# Fitting a nanobody to the protease Prp

Prp is a ribosomal processing cysteine protease, and the version targeted here comes from the Negativicutes, a class of bacteria. The nanobody's site on it spanned one face of a helix, the neighboring strands and a pair of loops.

The target sequence, which may be one domain of the protein: MITVEITRDSVQRIVQFQVKGHSGSAPRGKDIICAGVSALTQSALLGLSQYLNRTIRWQAADGLLSMELCNLPDDQTSAVLETMLLGLKEIVKLEPDYVRIVEYRR

The starting nanobody (VHH): QVQLQESGGGLVQPGGSLRLSCAASGFTFRLSFMSWVRQAPGEGREWVSSIQMFSGFTAYADSVKGRFTIARDNVKNTLYLLMDSLKSDDTAVYYCARYPMTSIDASWGQGTQVTVSS

A model of the two together, with the target as the first chain:
């Protein structure tokens, strides 16, 4: 089970996400789902850091990928992160027993 | 089948340098985030650095920024950690790891010992 955790601020803008996997092997036929999640999250990190030149804190370790905006979100960071989330939601529709999204508010 | 094997550790004096290597093989290597994680005796694992294998975009723990450099060679399927200005607090077993979650976490795991002592 892949769990995507989204954190929003008081005005509902995404400020952080985490992607948690299971320990051990991906089930047979789930490699493409993992690749899709990876591609969407990688693209979001690139859009924030390389295109928008925003400062982010990110790491990938111990089955966890995490990203947090270091500064206040804006319309541009939200466009990148909401696009990522829309793509992840489509993956959830394809594999609801393998990928889920949980949202938190600050 | 993805396999990861760390090497390049050793004994070094404070202020010294080492280059760690992680030899990798596998079908999904280039779609991964790769990381270095370290564990000192009696401590939990500590994240050190990550790189997006596709783009080369990097991140570092605050404790190693400016001293360590993560790099990759996609032709040789090799991940590197160049460690400069080593301190005694850097003494640990260093592991390479990958994300997203596939079975590779279980296929290696000996790590490479780095010891910094005067």
């Amino acid at each position: 089970m892949i769990t995507v955790e989204i954190t929003r601020d008081s005005v509902q803008r995404i400020v952080q996400f985490q992607v948690k996997g299971h320990s051990g092997s991906a089930p047979r036929g789930k490699d493409i789902i993992c690749a899709g999640v990876s591609a969407l999250t990688q693209s979001a990190l690139l859009g924030l850091s390389q295109y928008l030149n925003r400062t982010i804190r990110w790491q990938a370790a111990d089955g966890l990928l995490s990203m947090e905006l270091c500064n206040l979100p804006d319309d541009q960071t939200s466009a990148v992160l909401e696009t990522m989330l829309l793509g992840l939601k489509e993956i959830v529709k394809l594999e609801p027993d393998y990928v889920r999204i949980v949202e938190y508010r600050r | 089948q993805v396999q990861l094997q760390e090497s390049g550790g050793g004994l070094v004096q404070p202020g010294g340098s080492l280059r760690l290597s992680c030899a990798a093989s596998g079908f999904t290597f280039r779609l991964s985030f790769m990381s270095w994680v370290r564990q000192a005796p009696g401590e939990g694992r500590e994240w050190v650095s990550s790189i997006q294998m596709f783009s080369g975009f990097t991140a570092y723990a605050d404790s190693v920024k400016g001293r360590f450099t993560i790099a990759r060679d996609n032709v040789k399927n090799t991940l590197y950690l160049l460690m400069d200005s080593l301190k005694s607090d850097d003494t640990a077993v260093y592991y390479c790891a990958r994300y997203p979650m596939t079975s590779i976490d279980a296929s290696w795991g000996q790590g490479t010992q780095v010891t910094v002592s005067s």

Every structure and binding effect described here was predicted, and none was measured. Residues are numbered sequentially along each chain, without an antibody numbering scheme. In each round, a script edited the best variant so far, called the working design, and the result was compared with it.

## CDR3 and its surroundings

Round 1 changed methionine 53 to proline in CDR2 and proline 100 to phenylalanine in CDR3. Met53 had no consistent contact with Prp, while Pro100 rested on the target's Cys34 and Ser38. With both edits built in, Prp was predicted to find the nanobody a tighter partner, and this became the working design.

Pro53 settled against the target's Leu46 and made a backbone hydrogen bond to its Gln50, while the binder's Gln52 gained a hydrogen bond to Prp's Ser49. Phe100 only grazed the target's Gly63. The contacts suggest a better-seated CDR2, but neither edit was tried alone, so neither can take the credit.

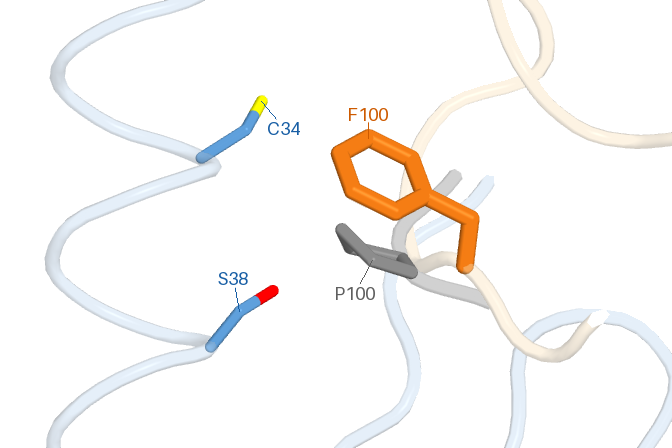
Proline 100 to phenylalanine near Prp's Cys34 and Ser38, with the old side chain gray, the new one orange and target residues blue. In every panel, a dashed line is a polar contact in that particular model; the text goes by what most predictions agree on, which may be fewer bonds.

Round 2 changed serine 103 to tyrosine. The serine lightly brushed the target's His22 and Gly24. The edit was likely a major setback, and it was dropped. The variant could not be placed reliably on Prp, perhaps because a large, rigid ring had no room beside the target's loops.

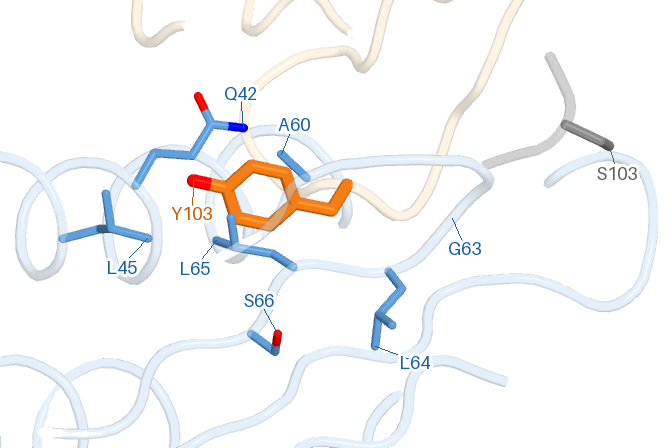
Serine 103 to tyrosine, overlaid on the earlier pose, with Prp's Gln42, Leu45, Ala60 and Leu65.

Round 3 changed alanine 106 to leucine, at a CDR3 position with no lasting target contact. It yielded a binder expected to grip Prp about as firmly as the working design, so alanine stayed. Leu106 reached the target's Asp62, but binder contacts with Prp's Trp58 and Ala61 slipped away. A greasy side chain probably had little to gain from a charged neighbor.

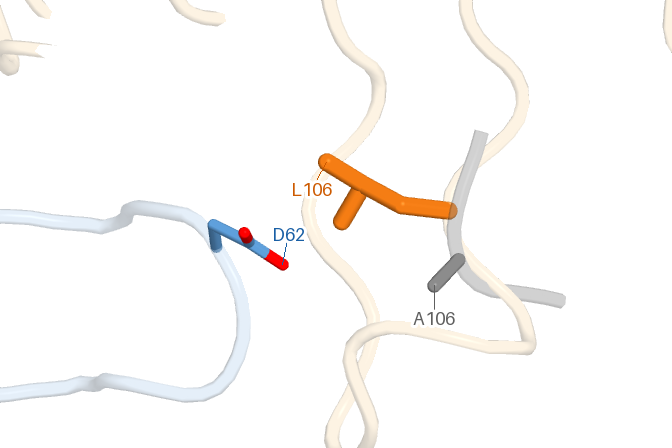
Alanine 106 to leucine beside Prp's Asp62.

Round 4 changed tyrosine 99 to glycine. This CDR3 tyrosine lay against the target's Gln42, Ala60, Ala61, Leu64 and Leu65. The change badly hurt predicted binding and was discarded. No convincing complex emerged. Glycine probably both emptied the space between the target's helix and strands and made the base of CDR3 floppier.

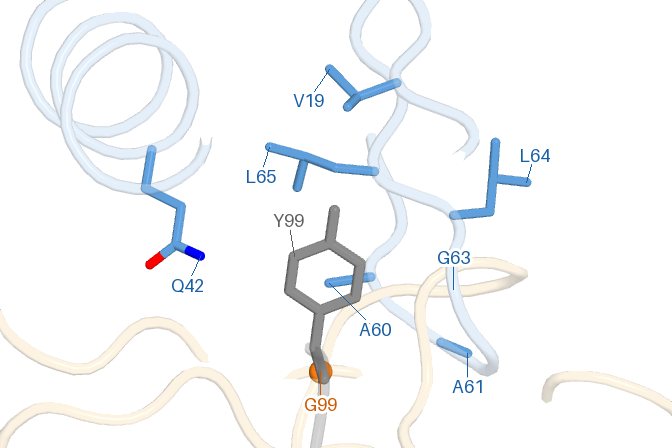
Tyrosine 99 to glycine, overlaid on the earlier pose, with Prp's Gln42, Ala60, Leu64 and Leu65.

Round 5 changed serine 103 to glutamate, again at the edge of the target's His22 and Gly24. The computed verdict was essentially unchanged binding, and serine remained. Glu103 skimmed Prp's His22, Ser23 and Gly63. Taken with the tyrosine result, this suggests that the position could accept a flexible polar chain much more easily than a bulky ring.

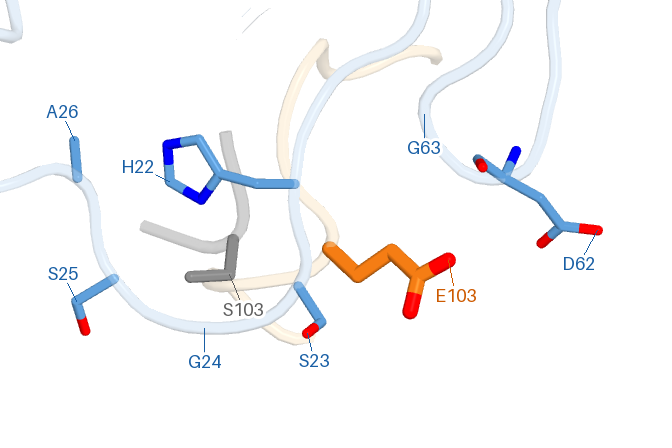
Serine 103 to glutamate near Prp's His22, Ser23, Gly24 and Gly63.

## Across the target's helix and strands

Round 6 changed phenylalanine 33 to leucine in CDR1. The ring bridged Gln42, Leu45 and Leu46 on the target's helix and Trp58 and Ala60 on its strand. Given this edit, Prp was expected to find the nanobody a looser partner, so phenylalanine was kept.

Leu33 no longer reached either helix leucine, and the binder's Gln52 lost its hydrogen bonds to Prp's Ser49 and Gln50. New contacts, including a salt bridge from the binder's Arg45 to the target's Asp62, did not compensate. Spanning helix and strand apparently took the full breadth of the ring.

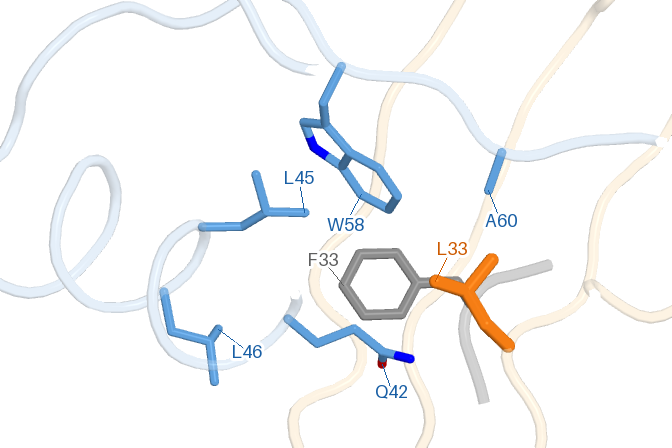
Phenylalanine 33 to leucine among Prp's Gln42, Leu45, Leu46, Trp58 and Ala60.

Round 7 changed methionine 101 to asparagine in CDR3. The methionine nestled against the target's Val19, Val37 and Ser38. This was likely a severe setback, and it went no further. The variant's placement on Prp was uncertain. Asparagine is shorter and more polar than methionine, which would make it a poor match for a patch lined with valines.

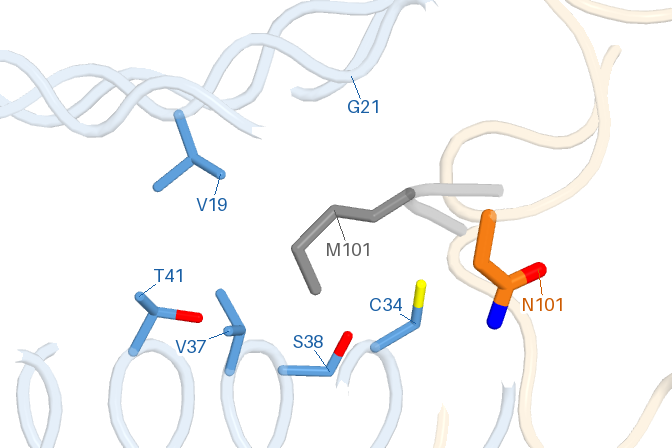
Methionine 101 to asparagine near Prp's Val19, Cys34, Val37 and Ser38.

Round 8 changed serine 35 to arginine in CDR1 and alanine 59 to arginine in CDR2. Ser35 hydrogen-bonded to the backbone of the target's Ala60, and Ala59 leaned on the target's Trp58. The pair yielded a binder predicted to grip far less firmly than the working design, and both edits were dropped. No dependable binding arrangement was found. Long, charged side chains plausibly crowded the target's strand, though either one could have been responsible.

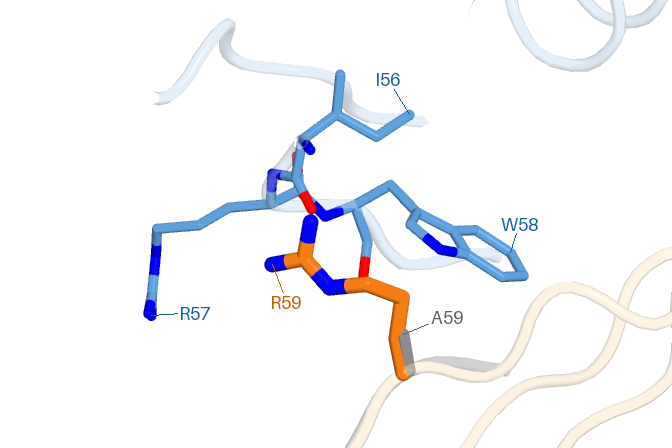
Alanine 59 to arginine, overlaid on the earlier pose, with Prp's Ile56, Arg57 and Trp58.

Round 9 changed glutamine 52 to methionine and tyrosine 99 to glutamine. Gln52, in CDR2, touched the target's Leu45, Leu46 and Trp58 and hydrogen-bonded to its Ser49 and Gln50. Tyr99 sat between Prp's Gln42 and the strands carrying Ala60 and Leu65. The double change hurt modelled binding and was not kept.

The nanobody shifted on the target. Met52 retained the packing without the hydrogen bonds, Gln99 bonded to the backbone of Prp's Gly63 and Leu64, and the binder's Phe33 came off the helix leucines. The cost cannot be divided between the two edits.

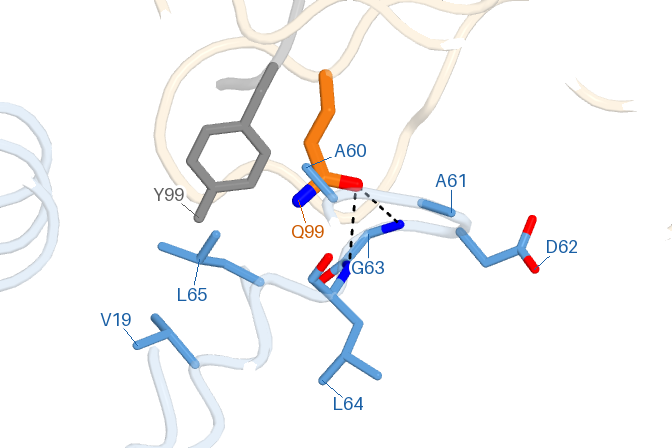
Tyrosine 99 to glutamine near Prp's Ala60, Gly63, Leu64 and Leu65.

## CDR2 at the end of the helix

Round 10 changed phenylalanine 57 to histidine. The phenylalanine lay over the target's Ser49 and Gln50. The predicted verdict was improved binding, and His57 joined the working design. It kept both contacts and added a hydrogen bond to the backbone of Prp's Ser49, although the binder's Thr58 lost a backbone bond to the target's Trp58. A ring able to hydrogen-bond probably suited this polar surface better than a purely hydrophobic one.

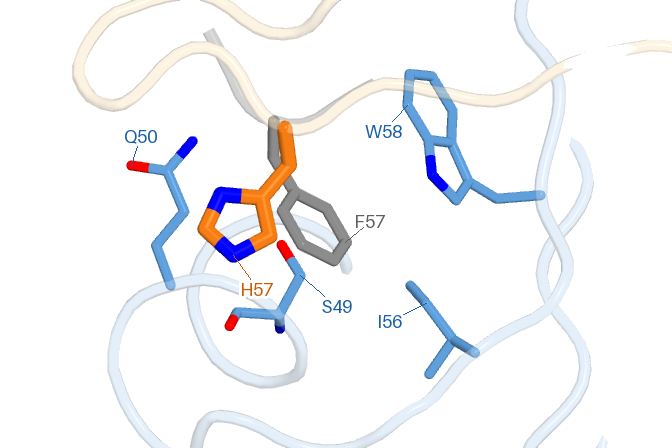
Phenylalanine 57 to histidine beside Prp's Ser49, Gln50, Ile56 and Trp58.

Round 11 changed serine 55 to phenylalanine. The serine both touched and hydrogen-bonded to the target's Gln50. With this edit in place, Prp was predicted to find the nanobody a much looser partner, and the working design stood. The complex could not be modelled with confidence. The ring may simply have been too large for a spot so close to the helix.

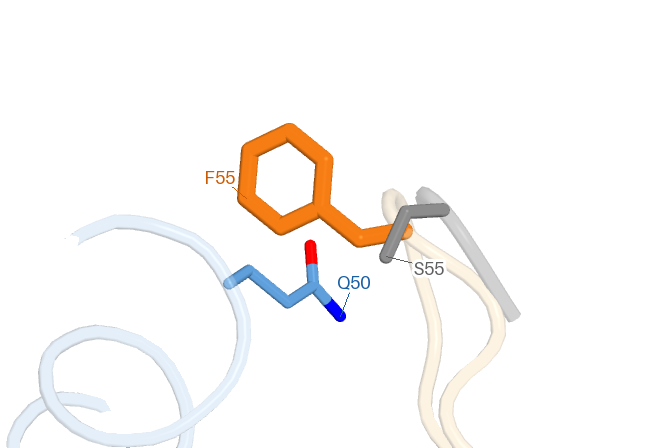
Serine 55 to phenylalanine, overlaid on the earlier pose, with Prp's Gln50.

Round 12 changed the binder's serine 50 to leucine. This serine sat against the target's Trp58 and hydrogen-bonded to the backbone of its Ala60. The edit was likely a large step backward and was set aside. There was no trustworthy pose to inspect, but leucine lacks the hydroxyl needed for that bond, and its bulk could have pushed the strand away.

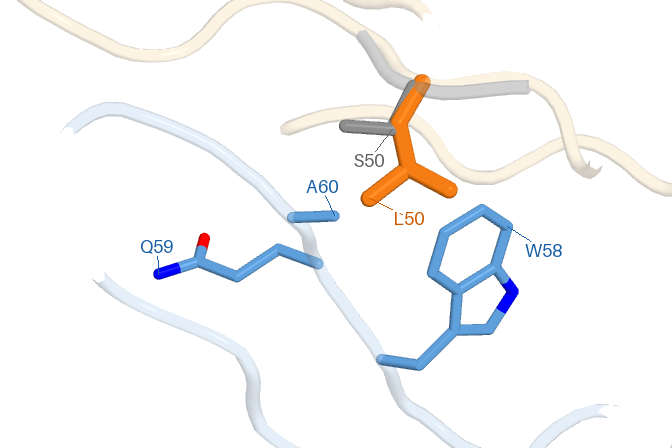
Serine 50 to leucine, overlaid on the earlier pose, with Prp's Trp58, Gln59 and Ala60.

Round 13 changed serine 55 to alanine, returning to the residue that bonded to the target's Gln50. This yielded a binder expected to grip more firmly than the working design, and it was carried forward.

Ala55 still touched Prp's Gln50 and hydrogen-bonded to it through its own backbone. Nearby, the binder's His57 traded its backbone bond and packing at the target's Ser49 for a bond to that residue's side chain. Considering phenylalanine's result too, small size seems to have mattered more at position 55 than a hydroxyl.

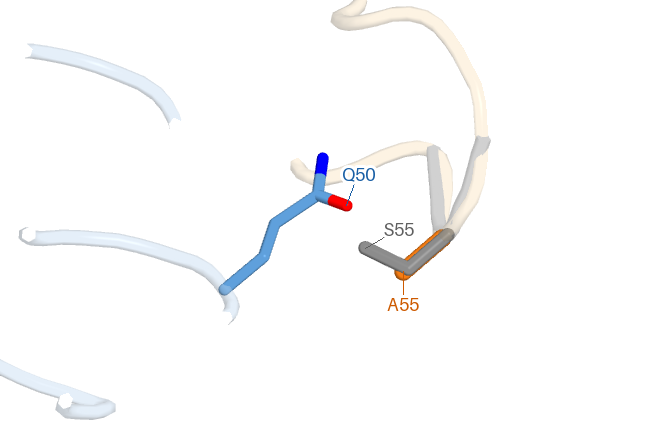
Serine 55 to alanine beside Prp's Gln50.

## The base of CDR3 and the CDR2 turn

Round 14 changed tyrosine 99 to alanine. By now the tyrosine contacted the target's Gln42, Ala60, Gly63, Leu64 and Leu65. The change hurt computed binding, so tyrosine stayed. Ala99 reached only Prp's Ala60. The binder's Phe100 picked up contacts with the target's Val19, Ser38 and Gln42, but its CDR3 neighbors Met101 and Thr102 lost some of theirs. The loop seems to have rearranged without making up for the missing ring.

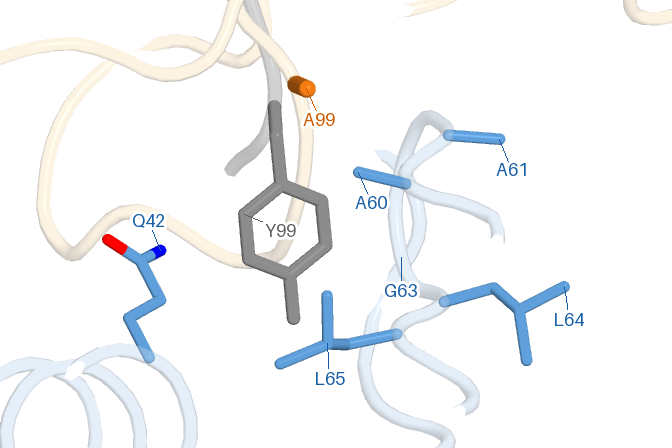
Tyrosine 99 to alanine among Prp's Gln42, Ala60, Gly63, Leu64 and Leu65.

Round 15 changed glycine 56 to serine. This CDR2 glycine made only glancing contact with the target's Gln50. The modelled verdict was reduced binding, and glycine was retained. Ser56 found no regular partner, the binder's Ala55 let go of Prp's Gln50, and His57 lost its bond to Prp's Ser49. Glycine allows backbone angles that other residues resist, so it may have shaped the turn that positioned its neighbors.

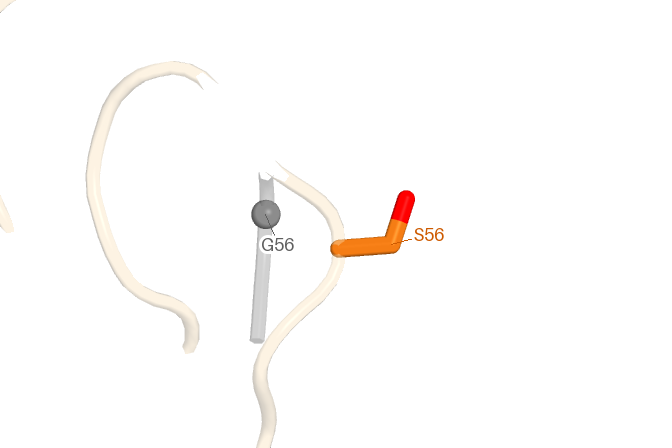
Glycine 56 to serine, with no target residue near enough to be drawn.

Round 16 changed tyrosine 99 to arginine, replacing the ring that lay between the target's Gln42 and its Ala60 to Leu65 stretch. Prp was expected to find this nanobody a looser partner, and the edit was dropped. Arg99 came near many of the same residues but rested firmly on none, and the binder's Met101 and Thr102 again shed contacts. Length, it appears, could not replace a flat aromatic surface.

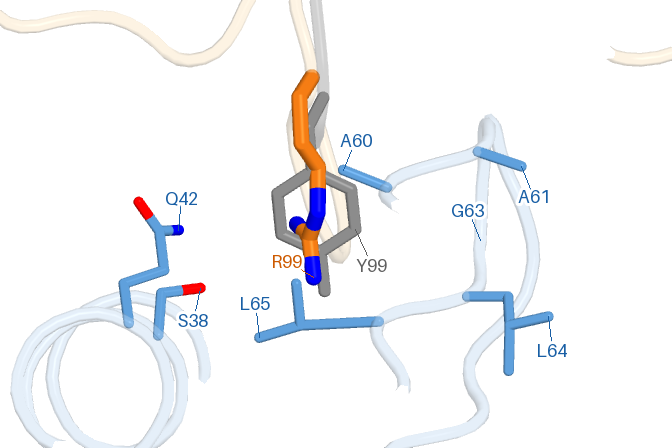
Tyrosine 99 to arginine near Prp's Ser38, Gln42, Ala60, Leu64 and Leu65.

## Around the target's Ser49 and Gln50

Round 17 changed histidine 57 to glutamine. The histidine hydrogen-bonded to the target's Ser49 and lay against its Gln50. The edit was likely a setback, and histidine remained. Gln57 touched Prp's Ser49 and bonded to both its backbone and side chain, but left Gln50. Extra hydrogen bonds need not mean a better design: the lost ring contact, or the cost of ordering a flexible chain, may have outweighed them.

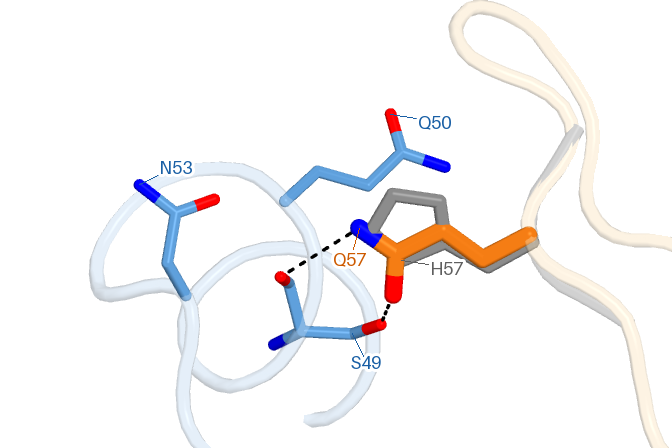
Histidine 57 to glutamine beside Prp's Ser49, Gln50 and Asn53.

Round 18 changed glutamine 52 to glutamate. The glutamine was tucked against the target's Leu45, Leu46 and Trp58, with hydrogen bonds to its Ser49 and Gln50. The change sharply hurt predicted binding and was discarded.

Glu52 kept all those contacts, although the binder's Phe54 and Ala55 lost touch with the helix. The contacts alone hardly explain so large a drop. One plausible cause is the price of taking a negative charge out of water and placing it among hydrophobic residues.

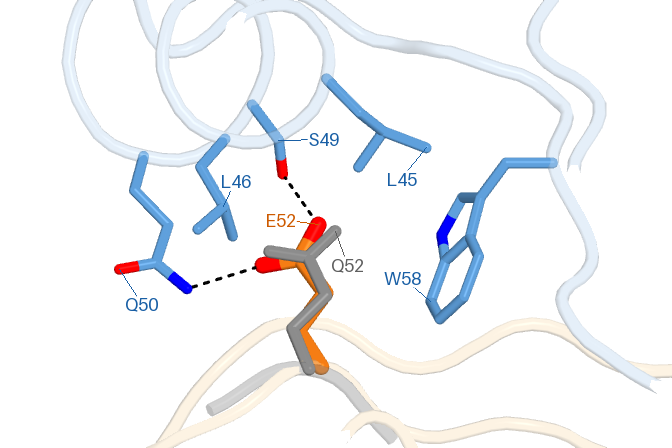
Glutamine 52 to glutamate among Prp's Leu45, Leu46, Ser49, Gln50 and Trp58.

## The whole interface

The best design overall was the working design from round 13. It carried methionine 53 to proline, serine 55 to alanine, phenylalanine 57 to histidine and proline 100 to phenylalanine. It was predicted to bind far better than the start, and its interface was modelled with confidence.

Its sequence: QVQLQESGGGLVQPGGSLRLSCAASGFTFRLSFMSWVRQAPGEGREWVSSIQPFAGHTAYADSVKGRFTIARDNVKNTLYLLMDSLKSDDTAVYYCARYFMTSIDASWGQGTQVTVSS

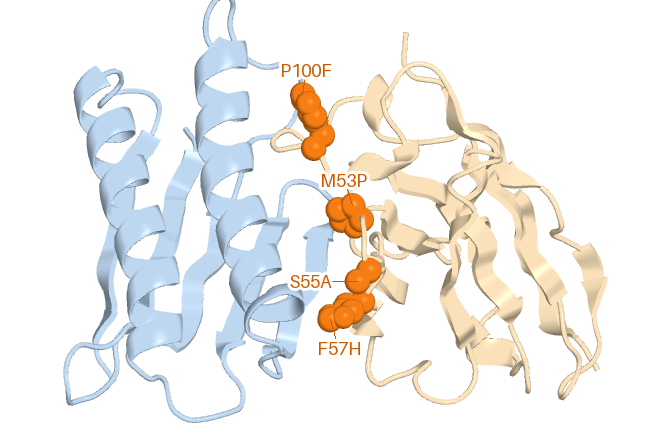
The final complex, with Prp pale blue, the nanobody pale orange and side chains that differ from the start as orange spheres.

For a binder to this site, the predictions favored aromatic rings bridging the target's helix and strands, namely Phe33 and Tyr99, with the long, hydrophobic Met101 reaching Prp's Val19 and Val37. Against the strand carrying the target's Trp58 and Ala60, they favored small binder residues: Ser35 and Ser50 for hydrogen bonds to its backbone, and Ala59 for close packing, though positions 35 and 59 were only tested together.

At the polar end of the helix, they favored a neutral Gln52, a ring capable of hydrogen bonding at His57, and a compact turn with Ala55 and Gly56. Pro53 and Phe100 were supported only as a pair. The edits to avoid, by these predictions, were added bulk at binder positions 50 and 55, paired arginines at 35 and 59, a large ring at 103, a negative charge at 52, a short polar residue at 101, and loss of the glycine at 56 or the rings at 33, 57 and 99.